# Interface mutations in a minibinder against a PadR-domain protein

The target was a transcription regulator PadR N-terminal domain-containing protein from Verrucomicrobiota.

Target sequence: MKVPSPTEFDLLSALGMREVSGRDLAKRYEEETGKSMSYGTLYTAMRRLKDGGWVTARDDEDGDRRVRYFKLSGAGATALPKLIKLQSDFALGEVVV

Starting minibinder: SEEEEKEKREFKEKLNNIANKAQKILKQFQKAVEEGDEEKKKELKEELKKLKEELKKILEELKEKGMADKDKMYQALDKFDDLEEILA

Predicted complex (target, then binder):
């Protein structure tokens, strides 16, 4: 697994544990970070996350359109909570009795 | 005893320093990924290895003195294993 960049980490956080379309992922990202993201940038970052082992993608049809959906891979679902904890809570003093 | 409590505080400070360094390594690694800085990524991996050895030494001292919570000691080592795996 490759460590995600700060932008890639924000996308993982916005994705969460459910399958989400690229359009809905972009909306979540903007809502959570306050930053806009083009679909081109989103798909490039998601490709890097897929190559890094974090997510899987599938295409489906919605009428005449093809829609790409993303979700955490099995490895990603295991690793993401650990990464969040390591970034926010790394206490060691409690070892001392 | 006051001496025992002072020693425990000193161990806590050493462990807090290690924790802060580990979090900095993770943040710096994330930036190195963004910048494509492969040399920095390698340096941070080596720094993490050294930091883990420092942790093990402190944990062994605490264990010998009867000052270690064994469950928390294993959890601390697991955190470093997770960090090493993520940076791999």
């Amino acid at each position: 697994m490759k460590v995600p960049s700060p932008t890639e980490f924000d996308l993982l956080s916005a994705l969460g544990m459910r399958e989400v379309s690229g359009r809905d992922l972009a909306k979540r990202y903007e809502e959570e970070t306050g930053k806009s993201m083009s679909y081109g940038t989103l798909y490039t970052a998601m490709r890097r996350l897929k190559d890094g082992g974090w997510v899987t993608a599938r295409d489906d049809e919605d009428g005449d359109r093809r829609v790409r959906y993303f979700k955490l891979s099995g490895a990603g679902a295991t690793a993401l909570p650990k990464l969040i904890k390591l970034q926010s809570d790394f206490a060691l003093g409690e070892v001392v009795v | 005893s006051e001496e025992e409590e002072k020693e425990k505080r000193e161990f806590k400070e050493k462990l807090n320093n290690i924790a802060n360094k580990a979090q900095k390594i993770l943040k710096q690694f994330q930036k190195a990924v963004e910048e494509g800085d492969e040399e920095k990524k390698k340096e941070l991996k080596e720094e993490l290895k050294k930091l883990k050895e420092e942790l093990k030494k402190i944990l062994e001292e605490l264990k010998e003195k009867g000052m270690a919570d064994k469950d928390k000691m294993y959890q601390a080592l697991d955190k470093f294993d997770d960090l090493e795996e993520i940076l791999a």

All structures and outcomes described here were predicted by computation, and none was confirmed by experiment.

## The contacts with the target's two termini

Round 1 changed the binder's Gln30 to Met in helix 1 and Leu62 to Ser in helix 2, and the variant performed about as well as the starting design. Gln30 had hydrogen bonded to the target's Gln87 and Pro4 backbone, whereas methionine made nonpolar contacts with the target's Pro6, Phe9 and Leu83. The pose shifted, and binder positions 8, 12 and 62 all released the target's Val96. Gains and losses may have cancelled, and the starting design remained the parent sequence.

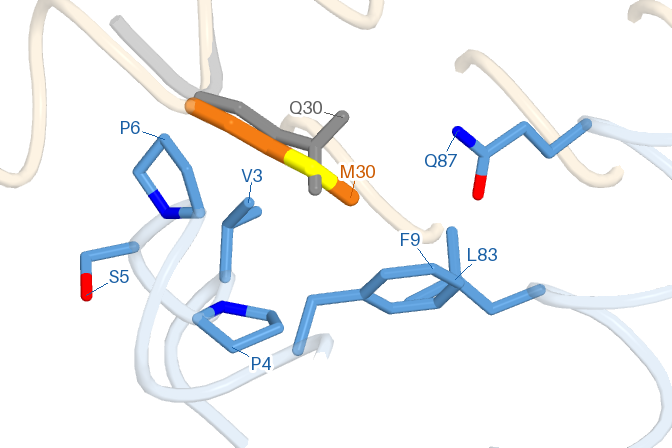
Gln30 to Met beside the target's Pro6, Phe9, Leu83 and Gln87, with the old side chain gray, the new one orange and target residues blue. Here and below, any dashes link polar atoms that lie close in one sampled model; only those that persist from model to model count as bonds in the text.

In round 2, Ala76 to Gly in the binder's helix 3 underperformed in silico. Alanine had only grazed the target's Leu92 and Val95, yet without it the pose moved and the binder's Lys8 and Lys12 left the target's Val96. Glycine forms helices poorly, so it may have loosened helix 3.

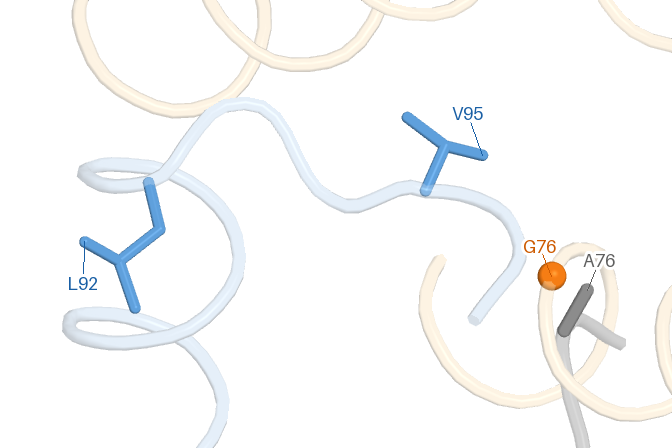
Ala76 to Gly near the target's Leu92 and Val95.

Round 3 combined the binder mutations Leu62 to Phe and Met73 to Ala, which were strongly disfavored by the calculation. Leu62 had rested on the target's Val96, and Met73 in helix 3 had brushed its Val95. The variant could not be placed reliably, so no new contacts explained the result.

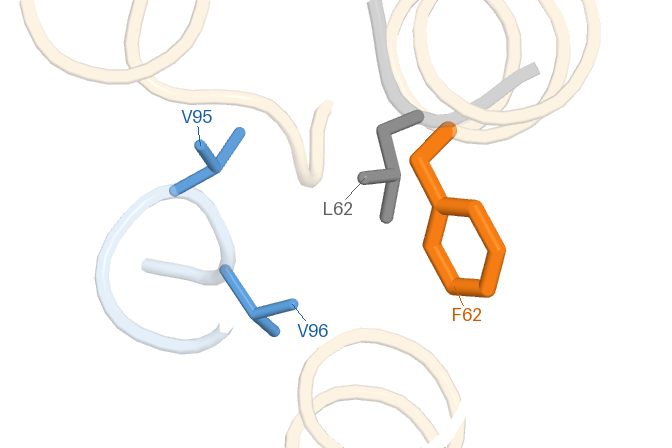
Leu62 to Phe, overlaid on the earlier design's pose, with the target's Val95 and Val96.

Round 4 changed Asp69 to Ser in the binder's loop and Lys72 to Arg in helix 3, with little net effect. Serine kept the backbone hydrogen bond to the target's Val95. Arginine still lay against the target's Glu94 and Val95 and added a salt bridge to the glutamate, which may have been worth little in competition with water. Neither mutation was retained.

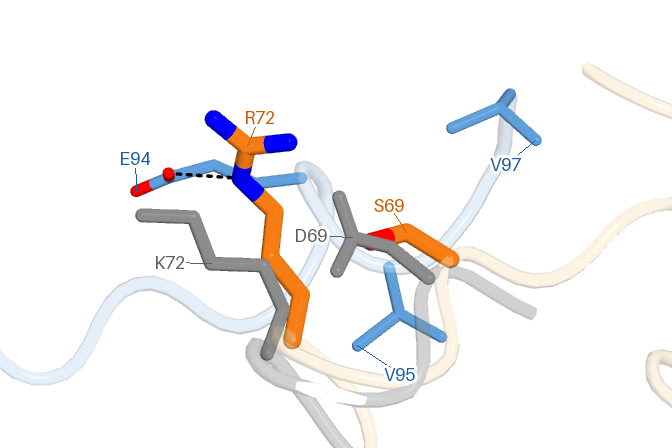
Asp69 to Ser and Lys72 to Arg alongside the target's Glu94, Val95 and Val97.

With Met67 to Phe in the loop and Ile86 to Met in helix 3, the round 5 binder outperformed the parent sequence in silico. Position 67 kept its backbone hydrogen bond to the target's Val97. Ile86 had contacted the target's Leu83, while methionine also reached its Lys82 and Leu86 and formed a backbone hydrogen bond with its Val3. The binder's Glu34 gained a hydrogen bond to the target's Thr7, although binder Asp82 lost its salt bridge to target Lys82. Longer nonpolar reach at position 86 plausibly helped, but neither mutation was tested alone. Both entered the parent sequence.

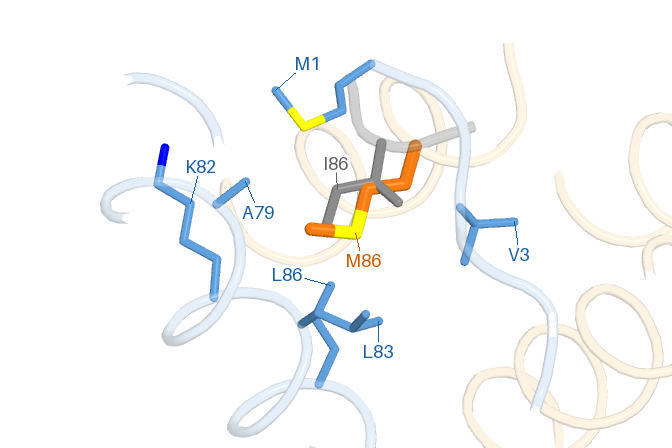
Ile86 to Met among the target's Val3, Lys82, Leu83 and Leu86.

Round 6 introduced Gln30 to Val and Met86 to Trp into the binder, and the calculation heavily disfavored the pair. Both original residues had engaged the target's Val3, and no dependable arrangement emerged without them. Valine could not supply glutamine's side-chain hydrogen bonds, and tryptophan may have been too bulky, but these possibilities were not separated.

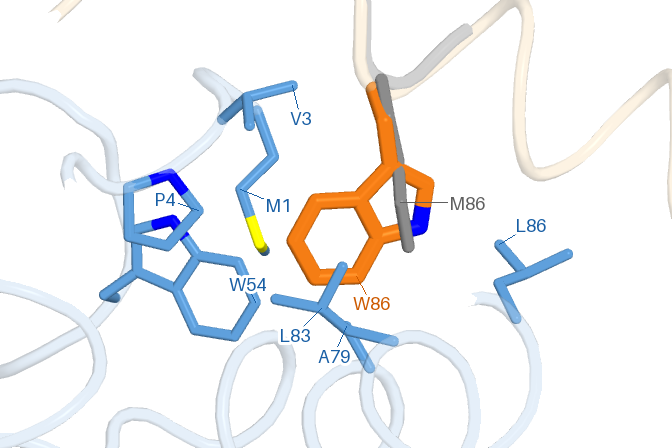
Met86 to Trp with the target's Val3, Trp54, Ala79, Leu83 and Leu86.

## The target's tail and the interface margins

Round 7, which changed the binder's Ile18 to Leu in helix 1 and Ala68 to Asn in the loop, underperformed in silico. Position 18 kept only a glancing contact with the target's Leu92, while position 68 stayed at the fringe of its Val95 and Val97. Hydrogen bonds from the binder's Lys79 and Met86 to the target backbone also disappeared. A poorer fit around the target's Leu92 was one possible cause.

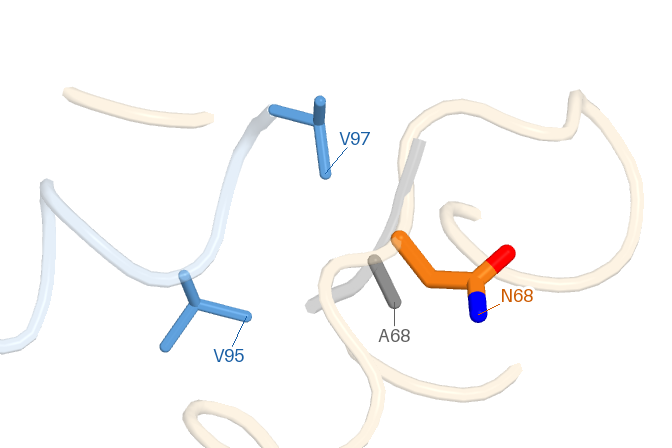
Ala68 to Asn near the target's Val95 and Val97.

The calculation was indifferent to Lys12 to Arg in the binder's helix 1, the mutation of round 8. Both long, positively charged side chains leaned on the target's Val96 and apparently served equally well. Lysine stayed.

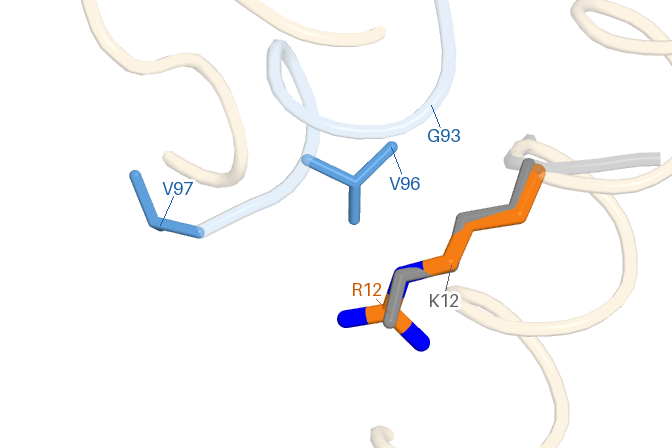
Lys12 to Arg beside the target's Gly93, Val96 and Val97.

Round 9 paired Leu15 to Thr in helix 1 with Ala88 to Tyr at the binder's C terminus, and was disfavored by the calculation. Threonine still met the target's Leu92, but being smaller and more polar it probably covered that residue less well. Position 88 lost its backbone hydrogen bond to the target's Lys2, so either mutation could have contributed.

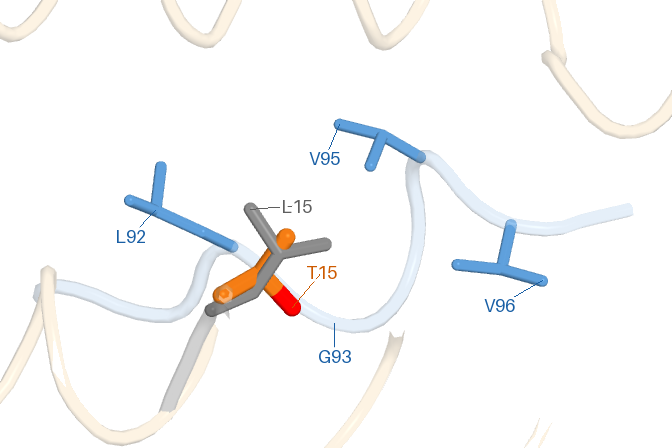
Leu15 to Thr with the target's Leu92, Gly93, Val95 and Val96.

In round 10, the binder mutation Ala88 to Gln left performance about level and was not kept. It too removed the hydrogen bond to the target's Lys2. That bond therefore seemed dispensable, making Thr15 the likelier liability in round 9.

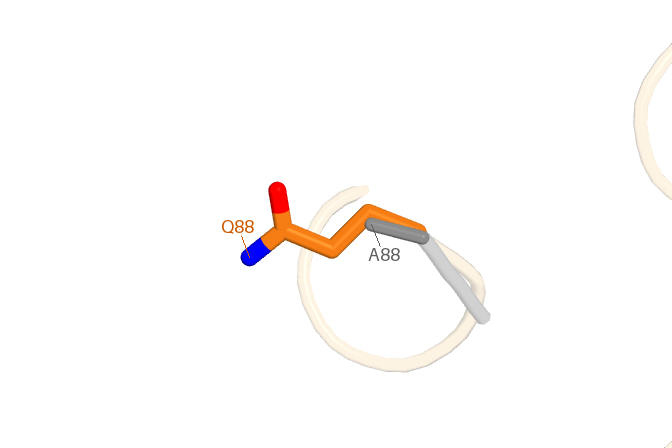
Ala88 to Gln, with no target residue near enough to be shown.

Round 11 changed Lys72 to Arg and Lys79 to Phe in helix 3, and this binder greatly underperformed in silico. Lys79 had lain against the target's Phe90 and hydrogen bonded to its Ala91 backbone. Phenylalanine, whose side chain cannot make that bond, contacted the target's Leu86 instead, while Arg72 only skimmed the tail. Since Arg72 had been tolerated in round 4, suspicion fell mainly on position 79.

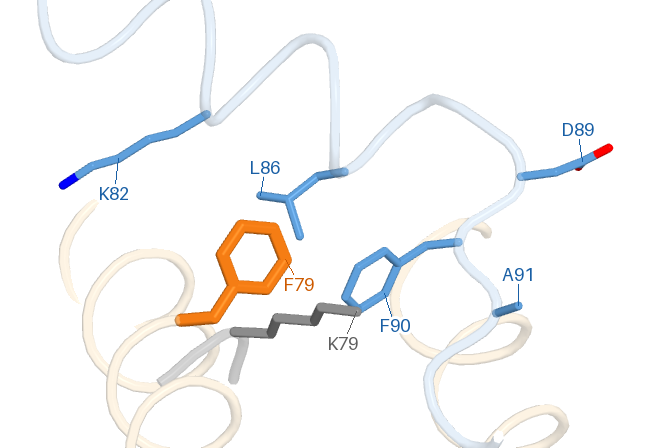
Lys79 to Phe near the target's Leu86, Phe90 and Ala91.

The calculation disfavored the binder's Leu15 to Phe in round 12. The ring kept leucine's contact with the target's Leu92 and extended to its Val95 and Val96, so the contacts alone did not explain the decline. Together with round 9, this suggested that position 15 suited a medium-sized aliphatic residue.

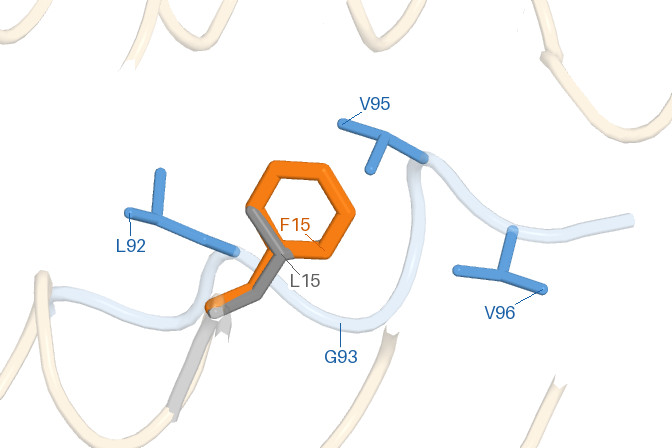
Leu15 to Phe alongside the target's Leu92, Val95 and Val96.

## The surface facing the target's Phe90 to Val96

Round 13 changed the binder's Ala19 to Lys in helix 1 and Leu83 to Tyr in helix 3, and roughly matched the parent sequence. Both positions stayed on the target's Phe90. Lysine added a salt bridge to the target's Asp89, and tyrosine a hydrogen bond to its Leu86 backbone. The binder's Ile18 and Ala22, however, lost nonpolar contacts, perhaps offsetting the polar gains. The pair was not carried forward.

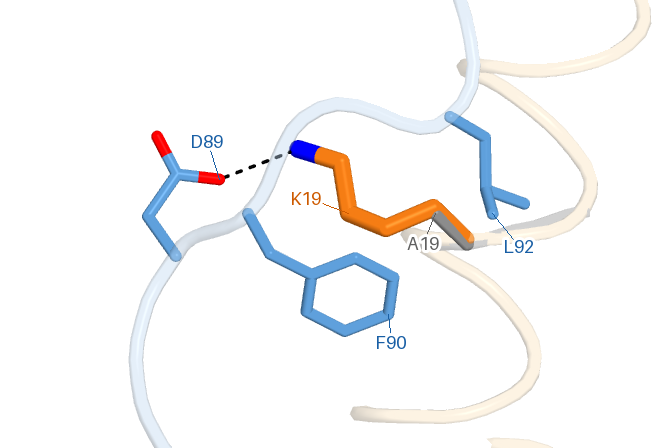
Ala19 to Lys with the target's Asp89, Phe90 and Leu92.

In round 14, the binder mutations Leu62 to Tyr and Phe80 to Tyr underperformed in silico by a wide margin. Position 80 in helix 3 retained the target's Phe90 and reached its Leu92, but position 62 lost the target's Val96, and binder Leu59 left target Val95. Serine had lost the same Val96 contact in round 1 without a net penalty. Aromatic bulk at position 62, shared with round 3, was thus a likelier cause, though never tested alone.

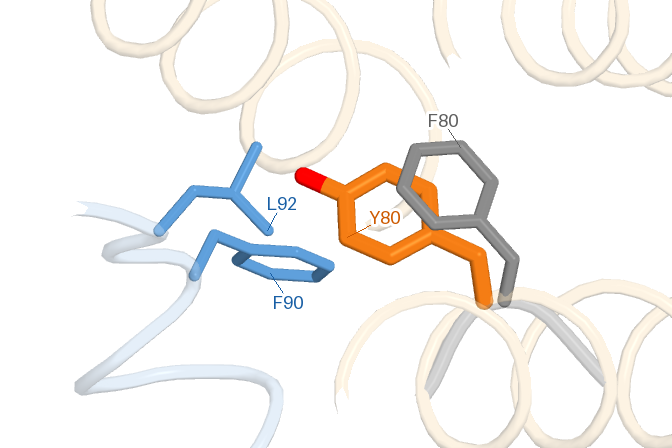
Phe80 to Tyr beside the target's Phe90 and Leu92.

Round 15 changed Leu55 to Phe in the binder's helix 2 and was favored by the calculation. Leucine had scarcely reached the target's Leu92, whereas the ring settled against it, and the binder's Phe80 joined in. The larger side chain appeared to complete a hydrophobic enclosure around this target residue. Phe55 became part of the parent sequence.

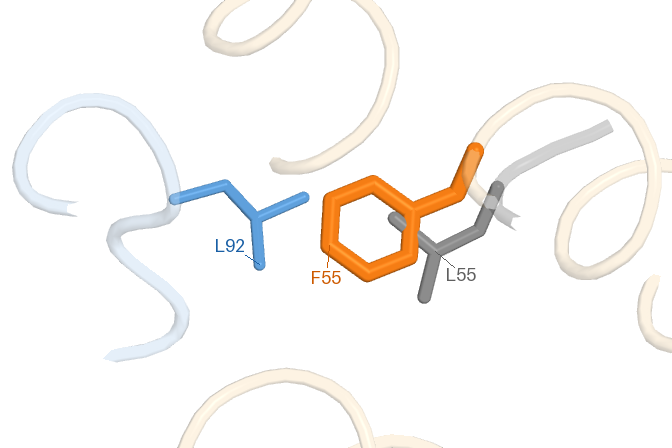
Leu55 to Phe next to the target's Leu92.

Round 16 repeated the binder's Lys12 to Arg in this background, and the calculation showed no clear preference. Arginine kept the contact with the target's Val96 and added a hydrogen bond to its Val97 backbone, perhaps too near a mobile chain end to matter. Lysine was retained.

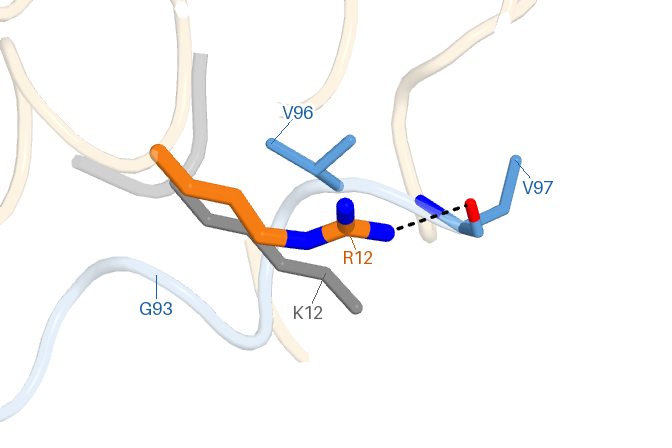
Lys12 to Arg near the target's Gly93, Val96 and Val97.

Ala19 to Ile, the binder mutation of round 17, was sharply disfavored by the calculation. Alanine had touched the target's Phe90 and Leu92, while isoleucine exchanged the latter for Gly93, and the binder's Lys8 and Lys12 lost the target's Val96. Because the long but flexible lysine had been accommodated in round 13, branching near the backbone seemed more troublesome than size itself.

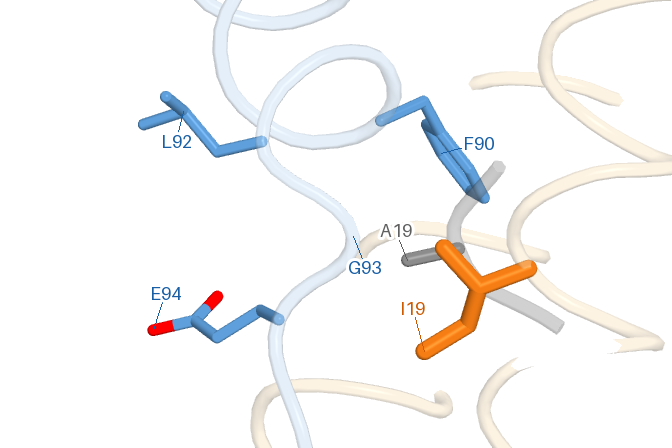
Ala19 to Ile among the target's Phe90, Leu92, Gly93 and Glu94.

With Lys72 to Asp, the round 18 binder severely underperformed in silico. Lysine had stretched along the target's Glu94 and Val95, but aspartate met its Val97 in a shifted pose, and binder Leu15 lost target Leu92. A short acidic side chain probably both lacked reach and repelled the glutamate.

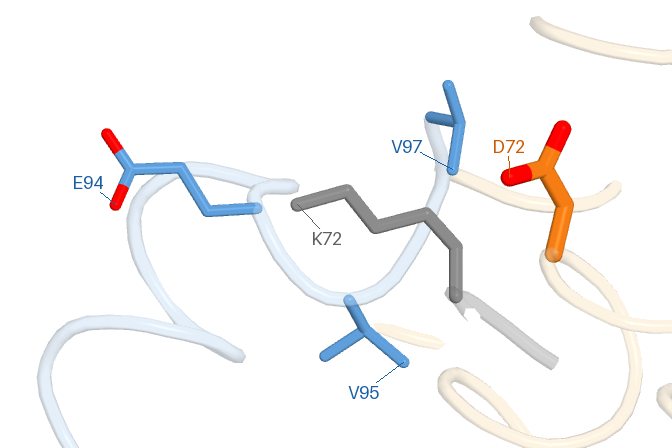
Lys72 to Asp with the target's Glu94, Val95 and Val97.

## The patch around the target's Val3

Round 19 changed the binder's Gln30 to Met and Met86 to Phe, and the variant outperformed the parent sequence in silico. Met30 gave up glutamine's hydrogen bonds and lay against the target's Val3, Pro6, Phe9 and Gln87. In the parent sequence, Met86 had contacted the target's Ala79 and Leu83. Phenylalanine kept both, added the target's Val3, Trp54, Lys82 and Leu86, and restored the backbone hydrogen bond to its Val3. The ring seemed to fill this largely nonpolar patch, although the gain could not be assigned to one mutation. Both were kept.

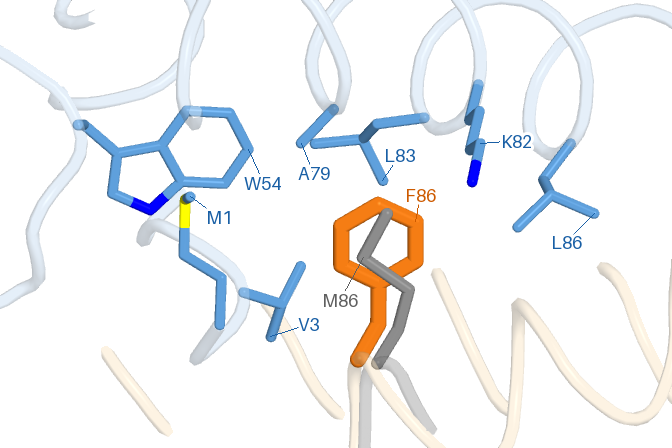
Met86 to Phe among the target's Val3, Trp54, Ala79, Lys82, Leu83 and Leu86.

## The interface as a whole

The best design came from round 19 and carried Gln30 to Met, Leu55 to Phe, Met67 to Phe and Ile86 to Phe. It far outperformed the starting design in silico, and its interface was predicted with confidence.

Final minibinder: SEEEEKEKREFKEKLNNIANKAQKILKQFMKAVEEGDEEKKKELKEELKKLKEEFKKILEELKEKGFADKDKMYQALDKFDDLEEFLA

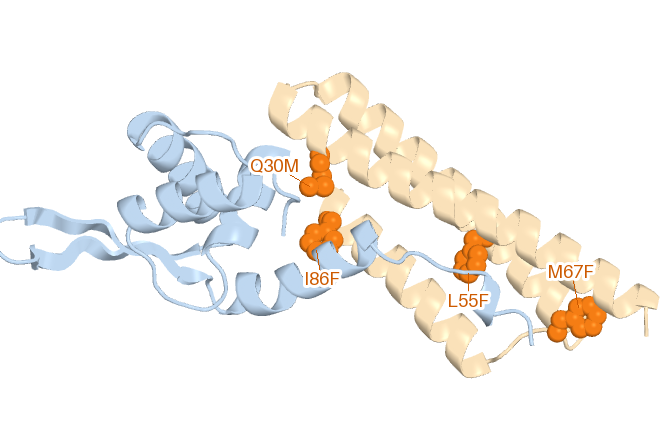
The final complex, with the target pale blue, the binder pale orange and side chains that differ from the start as orange spheres.

The predictions favored a binder that wrapped the target's Phe90 and Leu92 in closely fitting nonpolar side chains: small residues at 19 and 22, aliphatic ones at 15, 18 and 83, and phenylalanines at 55 and 80. Hydrogen bonds from the binder's Gln23 and Lys79 to the target backbone bordered this cluster. Along the target's tail, the favored designs kept backbone hydrogen bonds from binder positions 67 and 69, leucines at 59 and 62, and a long, positively charged residue at 72. Around the target's Val3, the preferred binder combination was Met30 with Phe86.

The predictions argued against Phe15, Ile19, Asp72 and Gly76 in the binder. On the weaker evidence of paired mutations, they also discouraged aromatic residues at 62 or 79, threonine at 15, Leu18 with Asn68, and Val30 with Trp86. Added salt bridges brought no evident computed benefit, whereas each gain came with closer nonpolar coverage of the target's Leu92 or the patch around its Val3.